A nanobody on a response regulator: reading an interface mutation by mutation

The target is a response regulator from the bacterium Arcticibacter, shown here as a single chain that may be one domain of a longer protein. Response regulators are signalling proteins that bacteria typically switch on by phosphorylation. The binder is a nanobody, a single antibody domain of 119 residues. Both chains are numbered sequentially from their first residue, so the nanobody's numbers do not follow an antibody scheme.

Target sequence: MREIILVDDEPLINKIHSMLLKSANTALQLSIFNDPTLGLIYVKSAPENKLVLLDINMPVMNAWDFLDNLEESSISIDVVILSSSINPEDITRAGTYKNIKGFLNKPLNKANIMWLINESGLVTELPSLGA
Starting binder sequence: QVKLQESGGGLVQPGGSLRLSCASSVPVNSFQKMGWYRQAPGKQRELVAGISGNGDTRYADSVKGRFTISRDDAKNTVFLQMNSLTTEDTAVYYCNAALFFLGNIPFYWGQGTQVTVSS

Co-folded model of the target and the binder:
Amino acid sequence: MREIILVDDEPLINKIHSMLLKSANTALQLSIFNDPTLGLIYVKSAPENKLVLLDINMPVMNAWDFLDNLEESSISIDVVILSSSINPEDITRAGTYKNIKGFLNKPLNKANIMWLINESGLVTELPSLGA
Amino acid sequence: QVKLQESGGGLVQPGGSLRLSCASSVPVNSFQKMGWYRQAPGKQRELVAGISGNGDTRYADSVKGRFTISRDDAKNTVFLQMNSLTTEDTAVYYCNAALFFLGNIPFYWGQGTQVTVSS
């Protein structure tokens, strides 16, 4: 089961989501980052066996800035984007990043949480055609 | 357990044609959107063509008039017909599918197929 990394600049949202995830599976390993810069440092130092829940709109460093940094550093880690409003342009843009597994509406509901728990147990890799 | 598998890539001369296939382990008419993205070395992955569940298509400006996306529900396959290829079309082509499920939009990716356009 993969560690789930919560990255959202709103501390209350991270707290609510961590409580919901823990109540669904008490054995989940969670790490919480209100500062996306610190979250980025953490995942880059040990990207294996992790799933990032990444808020789309954050001041200083939004989700796209976060993802661009992962791409520049050749970091392979699964990311799921959280948004209060999912629009077609964001869905298309997300497809330009190999790391993105999908979108979820914020706040998380029961179906989202069950899907995340199932994804945290999966190893899904996009093959790269040679370096 | 959705699996997507691309095929049909290869080496082709400029002006040539290729047809890419994306076979799905589940009915392709169950996806909200399917499509093709490509990534050239050192570049960010980009949308090439998309087809919605109701059959509406869209294309990147760089491929309009040359590429055609289509769906065959009986074969559970999405195709990309690529005509009038240029060296700028050289990339790994990835099949993508998006499923709307219980308020979520999970993405599924194939492993990619290399297309090389060179003289």
């Amino acid at each position: 089961m993969r560690e789930i990394i919560l990255v959202d600049d709103e501390p209350l949202i991270n707290k609510i989501h961590s409580m919901l995830l823990k109540s669904a599976n008490t054995a989940l390993q969670l790490s919480i980052f209100n500062d996306p810069t610190l979250g980025l440092i953490y995942v880059k130092s040990a990207p294996e066996n992790k799933l990032v829940l990444l808020d789309i709109n954050m001041p200083v460093m939004n989700a796209w800035d976060f993802l661009d940094n992962l791409e520049e550093s050749s970091i392979s880690i699964d990311v799921v984007i959280l948004s209060s409003s999912i629009n077609p342009e964001d869905i298309t843009r997300a497809g330009t990043y190999k790391n993105i597994k999908g979108f979820l509406n914020k706040p998380l509901n029961k179906a989202n949480i069950m899907w995340l728990i199932n994804e945290s147990g999966l190893v899904t890799e996009l093959p790269s055609l040679g370096a | 357990q959705v699996k997507l598998q691309e095929s049909g890539g290869g080496l082709v001369q400029p002006g040539g044609s290729l047809r890419l296939s994306c076979a799905s382990s589940v009915p392709v008419n169950s996806f909200q959107k399917m499509g093709w993205y490509r990534q050239a070395p050192g570049k960010q992955r980009e949308l090439v063509a998309g087809i919605s569940g109701n059959g509406d298509t869209r294309y990147a400006d760089s491929v309009k008039g040359r590429f055609t996306i289509s769906r065959d529900d009986a074969k559970n396959t999405v195709f990309l017909q690529m005509n009038s290829l240029t060296t700028e079309d050289t990339a790994v082509y990835y099949c993508n599918a998006a499923l709307f499920f219980l308020g979520n939009i999970p993405f599924y990716w194939g492993q990619g197929t290399q297309v090389t356009v060179s003289s």

Everything that follows, structures and outcomes alike, is computed from a model's own judgement of the interface; nothing has been measured.

The starting design sits against helices and strands near the target's C-terminal half. Its third binding loop, CDR3, does most of the work. Binder Ile105 packs on target Ile86 and Ile91 and pairs backbone to backbone with Phe103. Binder Phe107 covers a broad patch from Ile91 to Phe103 and pairs likewise with Lys101. Binder Pro106 rests on Trp115, and Asn104 reaches Leu104 and Asn112. Beside the loop, framework residues Tyr37, Gln44, Arg45, Leu47 and Trp109 lie along the helix carrying Thr92, Gly95 and Thr96 and the turn after it.

The first trial makes three CDR3 mutations together: leucine 102 to serine, isoleucine 105 to valine and phenylalanine 107 to leucine. Leu102 packs on target Ala111; the other two make the contacts just described. Swap in all three and the binder ends up far stronger, by prediction, so they are carried forward. Ser102 has no lasting contact, Val105 keeps its hydrophobic packing and backbone pairing, and Leu107 touches only Lys101 and Gly102 while keeping its backbone bond. Asn104 gains a side-chain hydrogen bond to the backbone of target Asn105. A better fit from the smaller side chains is a plausible inference, but the trial cannot divide the credit.

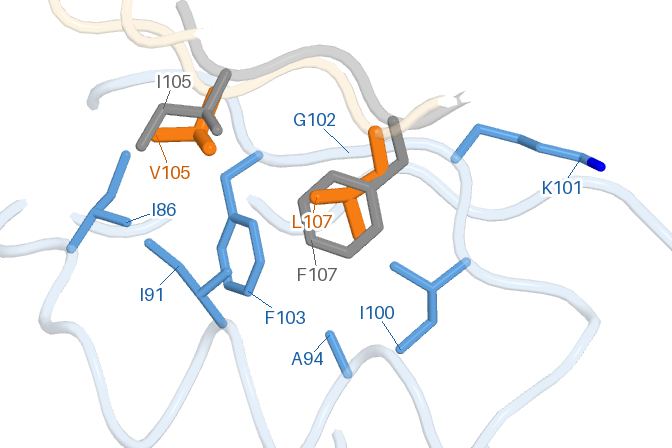
Phenylalanine 107 to leucine and isoleucine 105 to valine, old side chains gray and new ones orange, against target residues in blue including Ile91, Lys101 and Phe103. In every panel, a dashed line is a polar contact in that particular model; the discussion ignores those that don't recur across predictions.

The next trial moves to CDR2, with the mutation arginine 58 to methionine. Arg58 forms a salt bridge with target Glu89. The predicted binding outlook is neutral, about level with the working design, which stays as it is. Met58 has no charge to offer Glu89 and settles on nothing else. The inference is that this salt bridge contributes little to the predicted affinity.

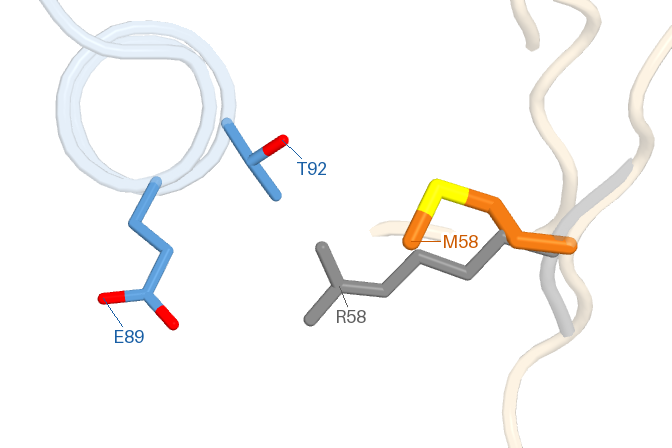
Arginine 58 to methionine, near target Glu89 and Thr92.

Back in CDR3, a trial pairs alanine 98 to glycine with glycine 103 to serine. Ala98 grazes target Ile91, and Gly103 lies lightly against Ile86 and Asn105. The modelled interaction between the target and this variant suffers badly, and both mutations are dropped. The model cannot place the altered loop reliably, so no new contacts can be read. Added bulk at 103 may be part of the trouble, though the two changes are not separated here.

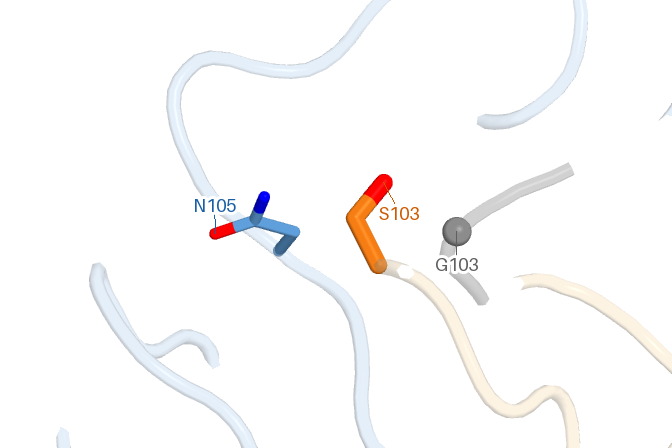
Glycine 103 to serine, beside target Asn105.

Another trial again takes glycine 103 to serine, now with asparagine 54 to serine in CDR2 and alanine 98 to valine. Asn54 has no lasting contact with the target; Ala98 and Gly103 make the same light contacts as before. In silico, the trio should lower affinity for the target by a wide margin, so the working design is kept. The interface is again too uncertain to interpret. Serine 103 is common to both failed combinations, which raises suspicion without proving its part.

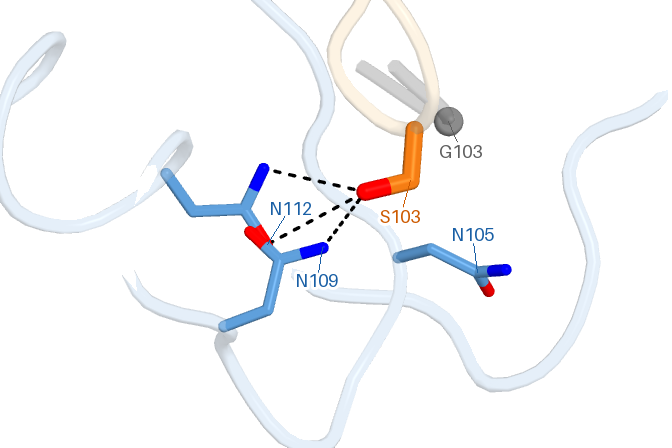
Glycine 103 to serine, with target Asn105, Asn109 and Asn112.

The following trial combines phenylalanine 100 to aspartate, valine 105 to proline and tyrosine 108 to histidine. Phe100 packs on target Ile91, Val105 on Ile86, Ile91 and Phe103, while Tyr108 has no steady contact. The expectation from the model is that this set weakens binding greatly, and it is not adopted. No dependable arrangement emerges for any of the three. A charged aspartate in place of an aromatic ring facing Ile91 is a likely contributor, but the blame cannot be apportioned.

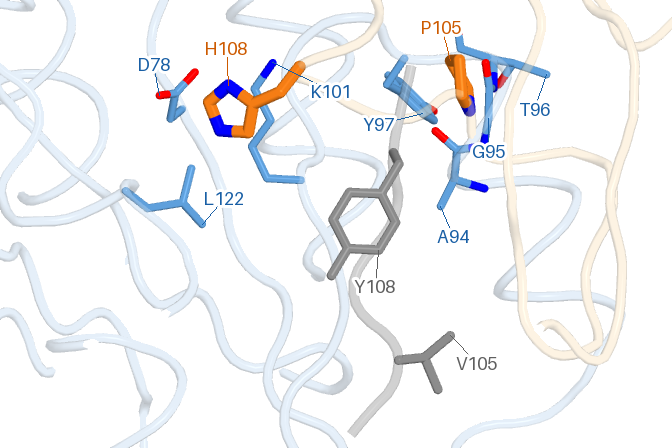
Valine 105 to proline and tyrosine 108 to histidine, laid onto the earlier design's pose, near target Ala94, Tyr97 and Lys101.

One trial tests a single mutation, leucine 107 to phenylalanine, restoring the starting residue. Leu107 packs on target Lys101 and Gly102 and pairs with the Lys101 backbone. Swap in phenylalanine and the binder ends up weaker, by prediction, so leucine stays. Yet Phe107 regains the broad patch from Ile91 to Phe103 and keeps the backbone bond, and binder Leu47 now packs on Thr92. The contacts do not explain the loss; more of them evidently does not guarantee a better prediction. The result does suggest that Leu107 contributed to the first trial's gain.

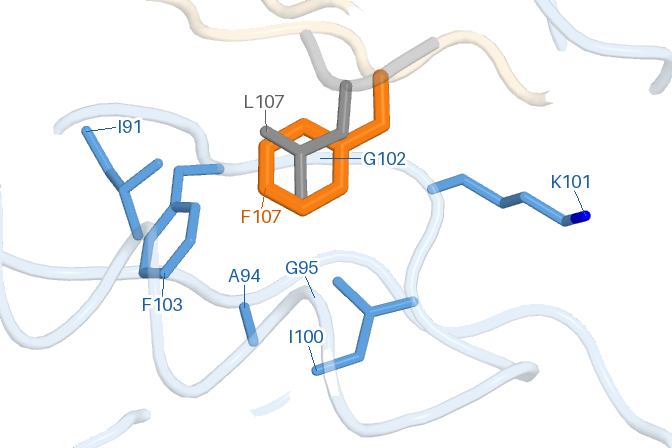
Leucine 107 to phenylalanine, over target Ile91, Lys101, Gly102 and Phe103.

Next, serine 102 goes to tyrosine, proline 106 to glutamate and leucine 107 to glutamate. Ser102 has no steady partner, Pro106 packs on target Trp115, and Leu107 holds its place by Lys101 and Gly102. The predicted binding outlook is strongly negative, and the working design stands. The model finds no trustworthy placement for the new residues. Putting a charge against the ring of Trp115 probably costs favourable nonpolar contact, though the other changes may matter as much.

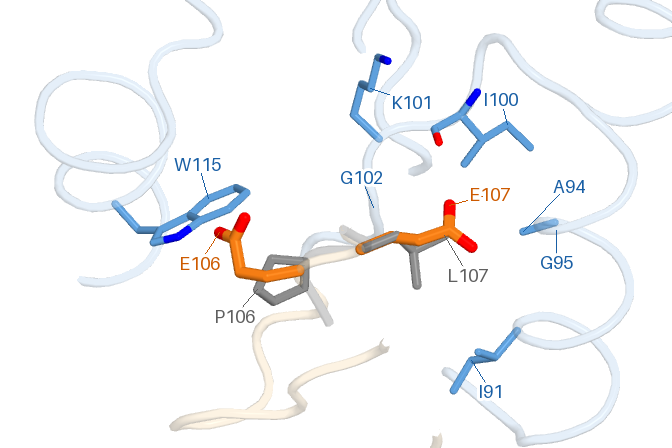
Leucine 107 and proline 106, each to glutamate, laid onto the earlier design's pose, near target Lys101 and Trp115.

A trial of glycine 103 to threonine changes that position alone. Gly103 still lies lightly against target Ile86 and Asn105. The modelled interaction between the target and the variant suffers severely, so glycine is retained. Thr103 does pair backbone to backbone with Asn105, so a missing hydrogen bond is not the explanation. The likelier inference is that this tight spot has little room for a side chain, which also fits the two serine combinations.

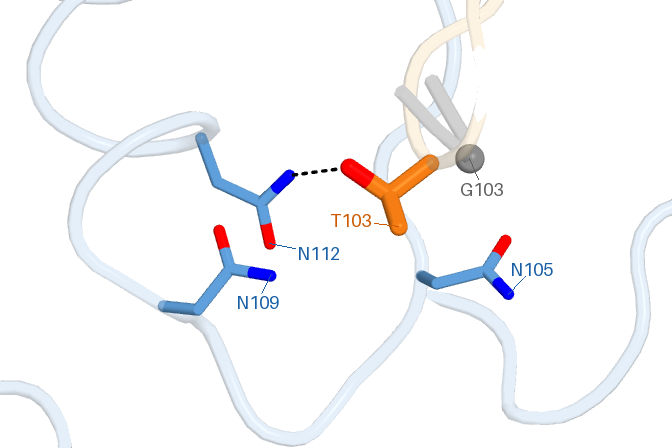
Glycine 103 to threonine, with target Asn105, Asn109 and Asn112.

Then come proline 106 to threonine, leucine 107 to asparagine and tyrosine 108 to arginine. Pro106 rests on target Trp115, Leu107 on Lys101 and Gly102, and Tyr108 on nothing steady. In silico, the combination should lower affinity for the target sharply, and none of it is kept. The new contacts cannot be read with any confidence. Replacing two nonpolar residues with polar ones may weaken the packing, but the arginine is not isolated from them.

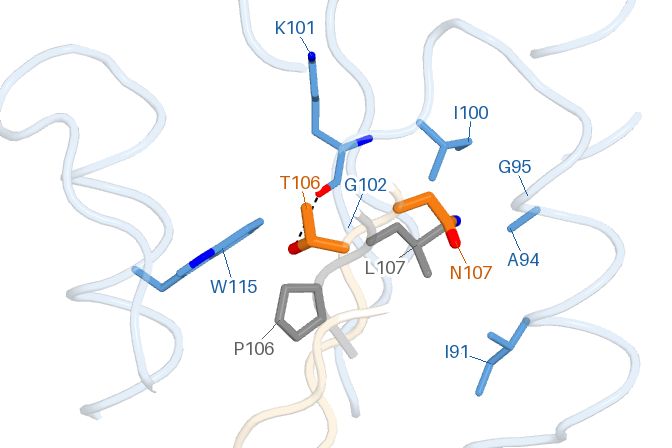
Leucine 107 to asparagine and proline 106 to threonine, near target Lys101, Gly102 and Trp115.

Position 58 returns with arginine 58 to lysine. Arg58 bridges to target Glu89, as before. The model's best guess is that lysine leaves binding essentially unchanged, so arginine remains. Lys58 only brushes Thr92 and does not hold the salt bridge. Nearby in CDR3, Gly103 gains a backbone pairing with Asn105 while the Asn104 side chain loses its bond to that residue's backbone. With methionine equally neutral, the inference that the salt bridge is dispensable gains support.

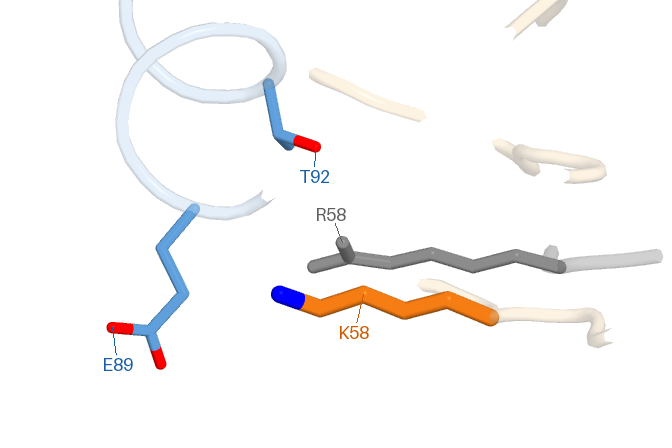
Arginine 58 to lysine, near target Glu89 and Thr92.

The next trial is tyrosine 108 to aspartate alone. Tyr108 has no steady contact with the target. Swap in aspartate and the binder ends up far weaker, by prediction, and tyrosine is kept. The modelled position of Asp108 is unreliable. Since the old residue touches little, lost contact does not account for the result; a small, charged residue may instead disturb the loop around it.

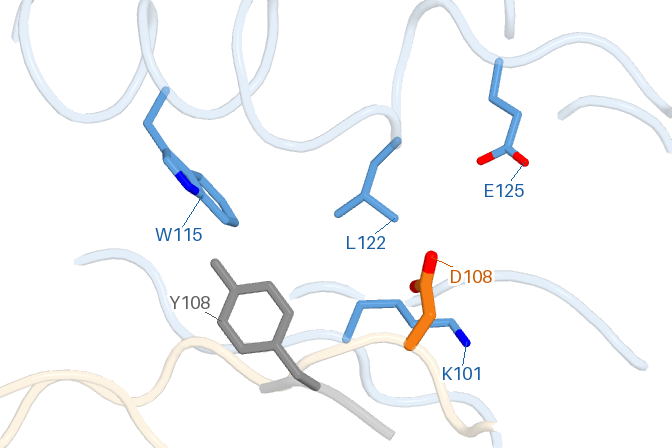
Tyrosine 108 to aspartate, laid onto the earlier design's pose, near target Lys101 and Trp115.

A paired trial takes phenylalanine 31 to leucine in CDR1 and proline 106 to leucine in CDR3. Phe31 has no lasting contact; Pro106 packs on target Trp115. The predicted binding outlook is positive, a plain improvement, and both leucines enter the working design. Leu106 stays on Trp115, Gln44 now packs on Thr96, and the Gly103 backbone bonds to Asn105, while Val105 no longer packs on Ile86. A flexible nonpolar side chain suits Trp115, but the share owed to each mutation is unknown.

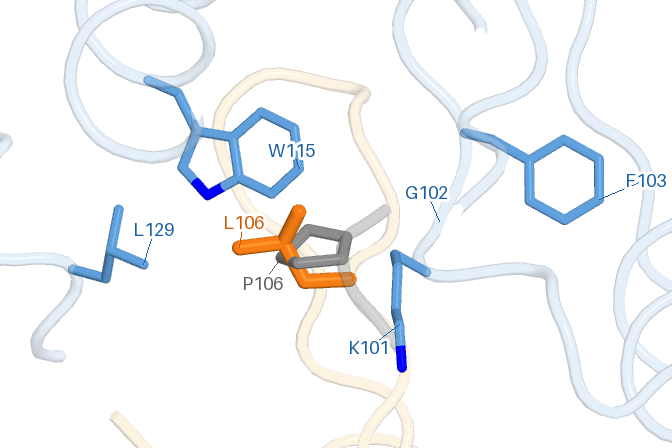
Proline 106 to leucine, beside target Trp115, with Lys101 and Phe103 nearby.

On this new background, leucine 99 goes to isoleucine, serine 102 to threonine and valine 105 to isoleucine. Leu99 has no steady contact, Ser102 grazes target Asn105, and Val105 packs on Ile91 and Phe103. The modelled interaction between the target and the triple variant suffers heavily, so all three are set aside. Ile105 even adds packing on Ile86 and keeps its backbone bond, while Tyr37 loses a hydrogen bond to the backbone of Thr92. That one loss hardly seems enough to explain so large a drop.

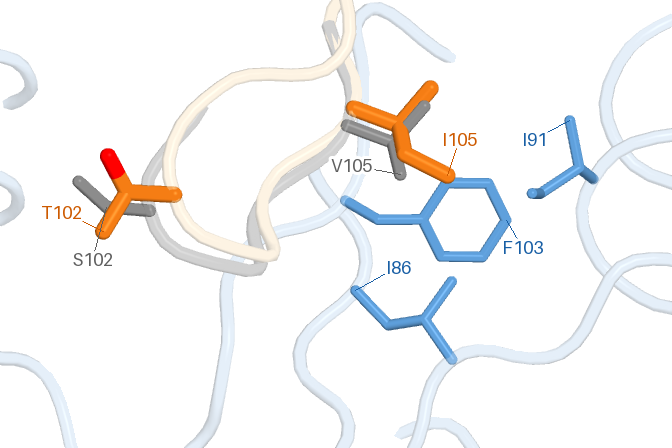
Valine 105 to isoleucine and serine 102 to threonine, near target Ile86, Ile91 and Phe103.

Another triple joins serine 102 to alanine, asparagine 104 to arginine and leucine 106 to phenylalanine. Ser102 grazes target Asn105; Asn104 packs on Leu104 and hydrogen-bonds to Asn112 and the Asn105 backbone; Leu106 packs on Trp115. In silico, these changes should lower affinity for the target very substantially, and the working design is unchanged. No clear set of new contacts can be trusted. Arginine's length and charge may fit poorly at 104, though its companions could also be responsible.

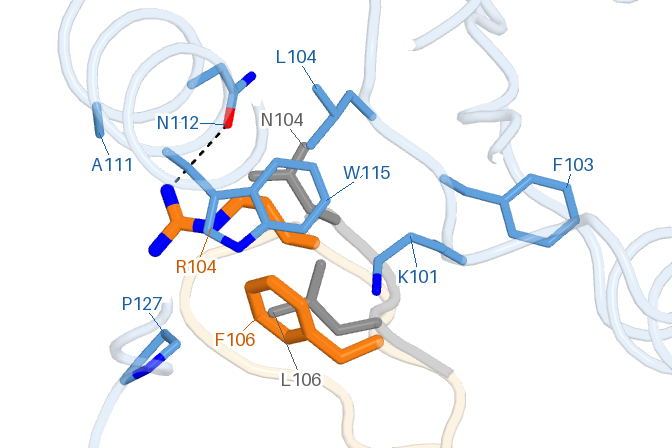
Asparagine 104 to arginine and leucine 106 to phenylalanine, near target Leu104, Asn112 and Trp115.

The same position is then tried alone, as asparagine 104 to glycine. Asn104 still has its packing on target Leu104 and its hydrogen bonds to Asn112 and the Asn105 backbone. The prediction is that glycine strengthens binding, a plain gain, and it is carried forward. Gly104 only skims Ile86, Phe103, Leu104 and Asn105. Binder Phe101, however, now packs on Leu104 and Trp115, and the Ser102 backbone bonds to Asn105. Removing the side chain may make room for that aromatic contact, outweighing the lost bonds.

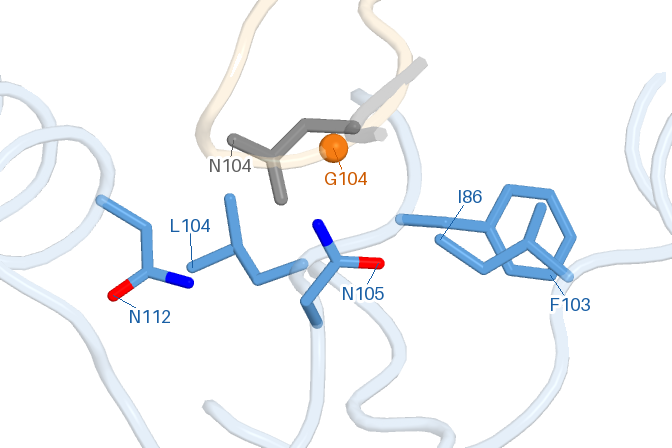
Asparagine 104 to glycine, near target Leu104, Asn105 and Asn112.

This glycine variant is the best design overall, predicted to bind far better than the start. It carries Leu31, Ser102, Val105, Leu106, Leu107 and Gly104.

Final binder sequence: QVKLQESGGGLVQPGGSLRLSCASSVPVNSLQKMGWYRQAPGKQRELVAGISGNGDTRYADSVKGRFTISRDDAKNTVFLQMNSLTTEDTAVYYCNAALFFSGGVLLYWGQGTQVTVSS

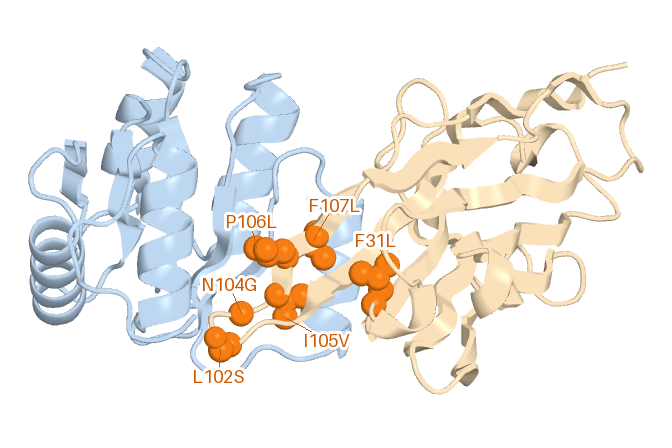
The whole final complex, target pale blue and binder pale orange, with the side chains that differ from the start as orange spheres.

What this target wants, as far as the predictions show, is a compact, mostly nonpolar CDR3. Position 105 carries a small hydrophobic residue against target Ile86 and Ile91, with a backbone bond to Phe103; valine serves well, while isoleucine and proline lost only in company, so neither is condemned alone. At 107 the predictions favor leucine over phenylalanine, despite phenylalanine's wider contact. At 106 a nonpolar residue facing Trp115 is favored, with leucine promising but not isolated from its partner at 31.

Glycine is the clear preference at 103, where threonine alone costs dearly, and at 104, where it beats asparagine and lets Phe101 meet Leu104 and Trp115. Tyr108 is best left alone: aspartate there is strongly disfavored even though the tyrosine touches little. Phe100, against Ile91, is a sensible residue to keep, though its only replacement came within a failed group. Arg58 tolerates change, so its salt bridge to Glu89 is a poor place to seek gains. Above all, the predictions advise against bulk at 103 and caution against charge in the loop's nonpolar stretch, and they show that counting contacts is no substitute for testing each change.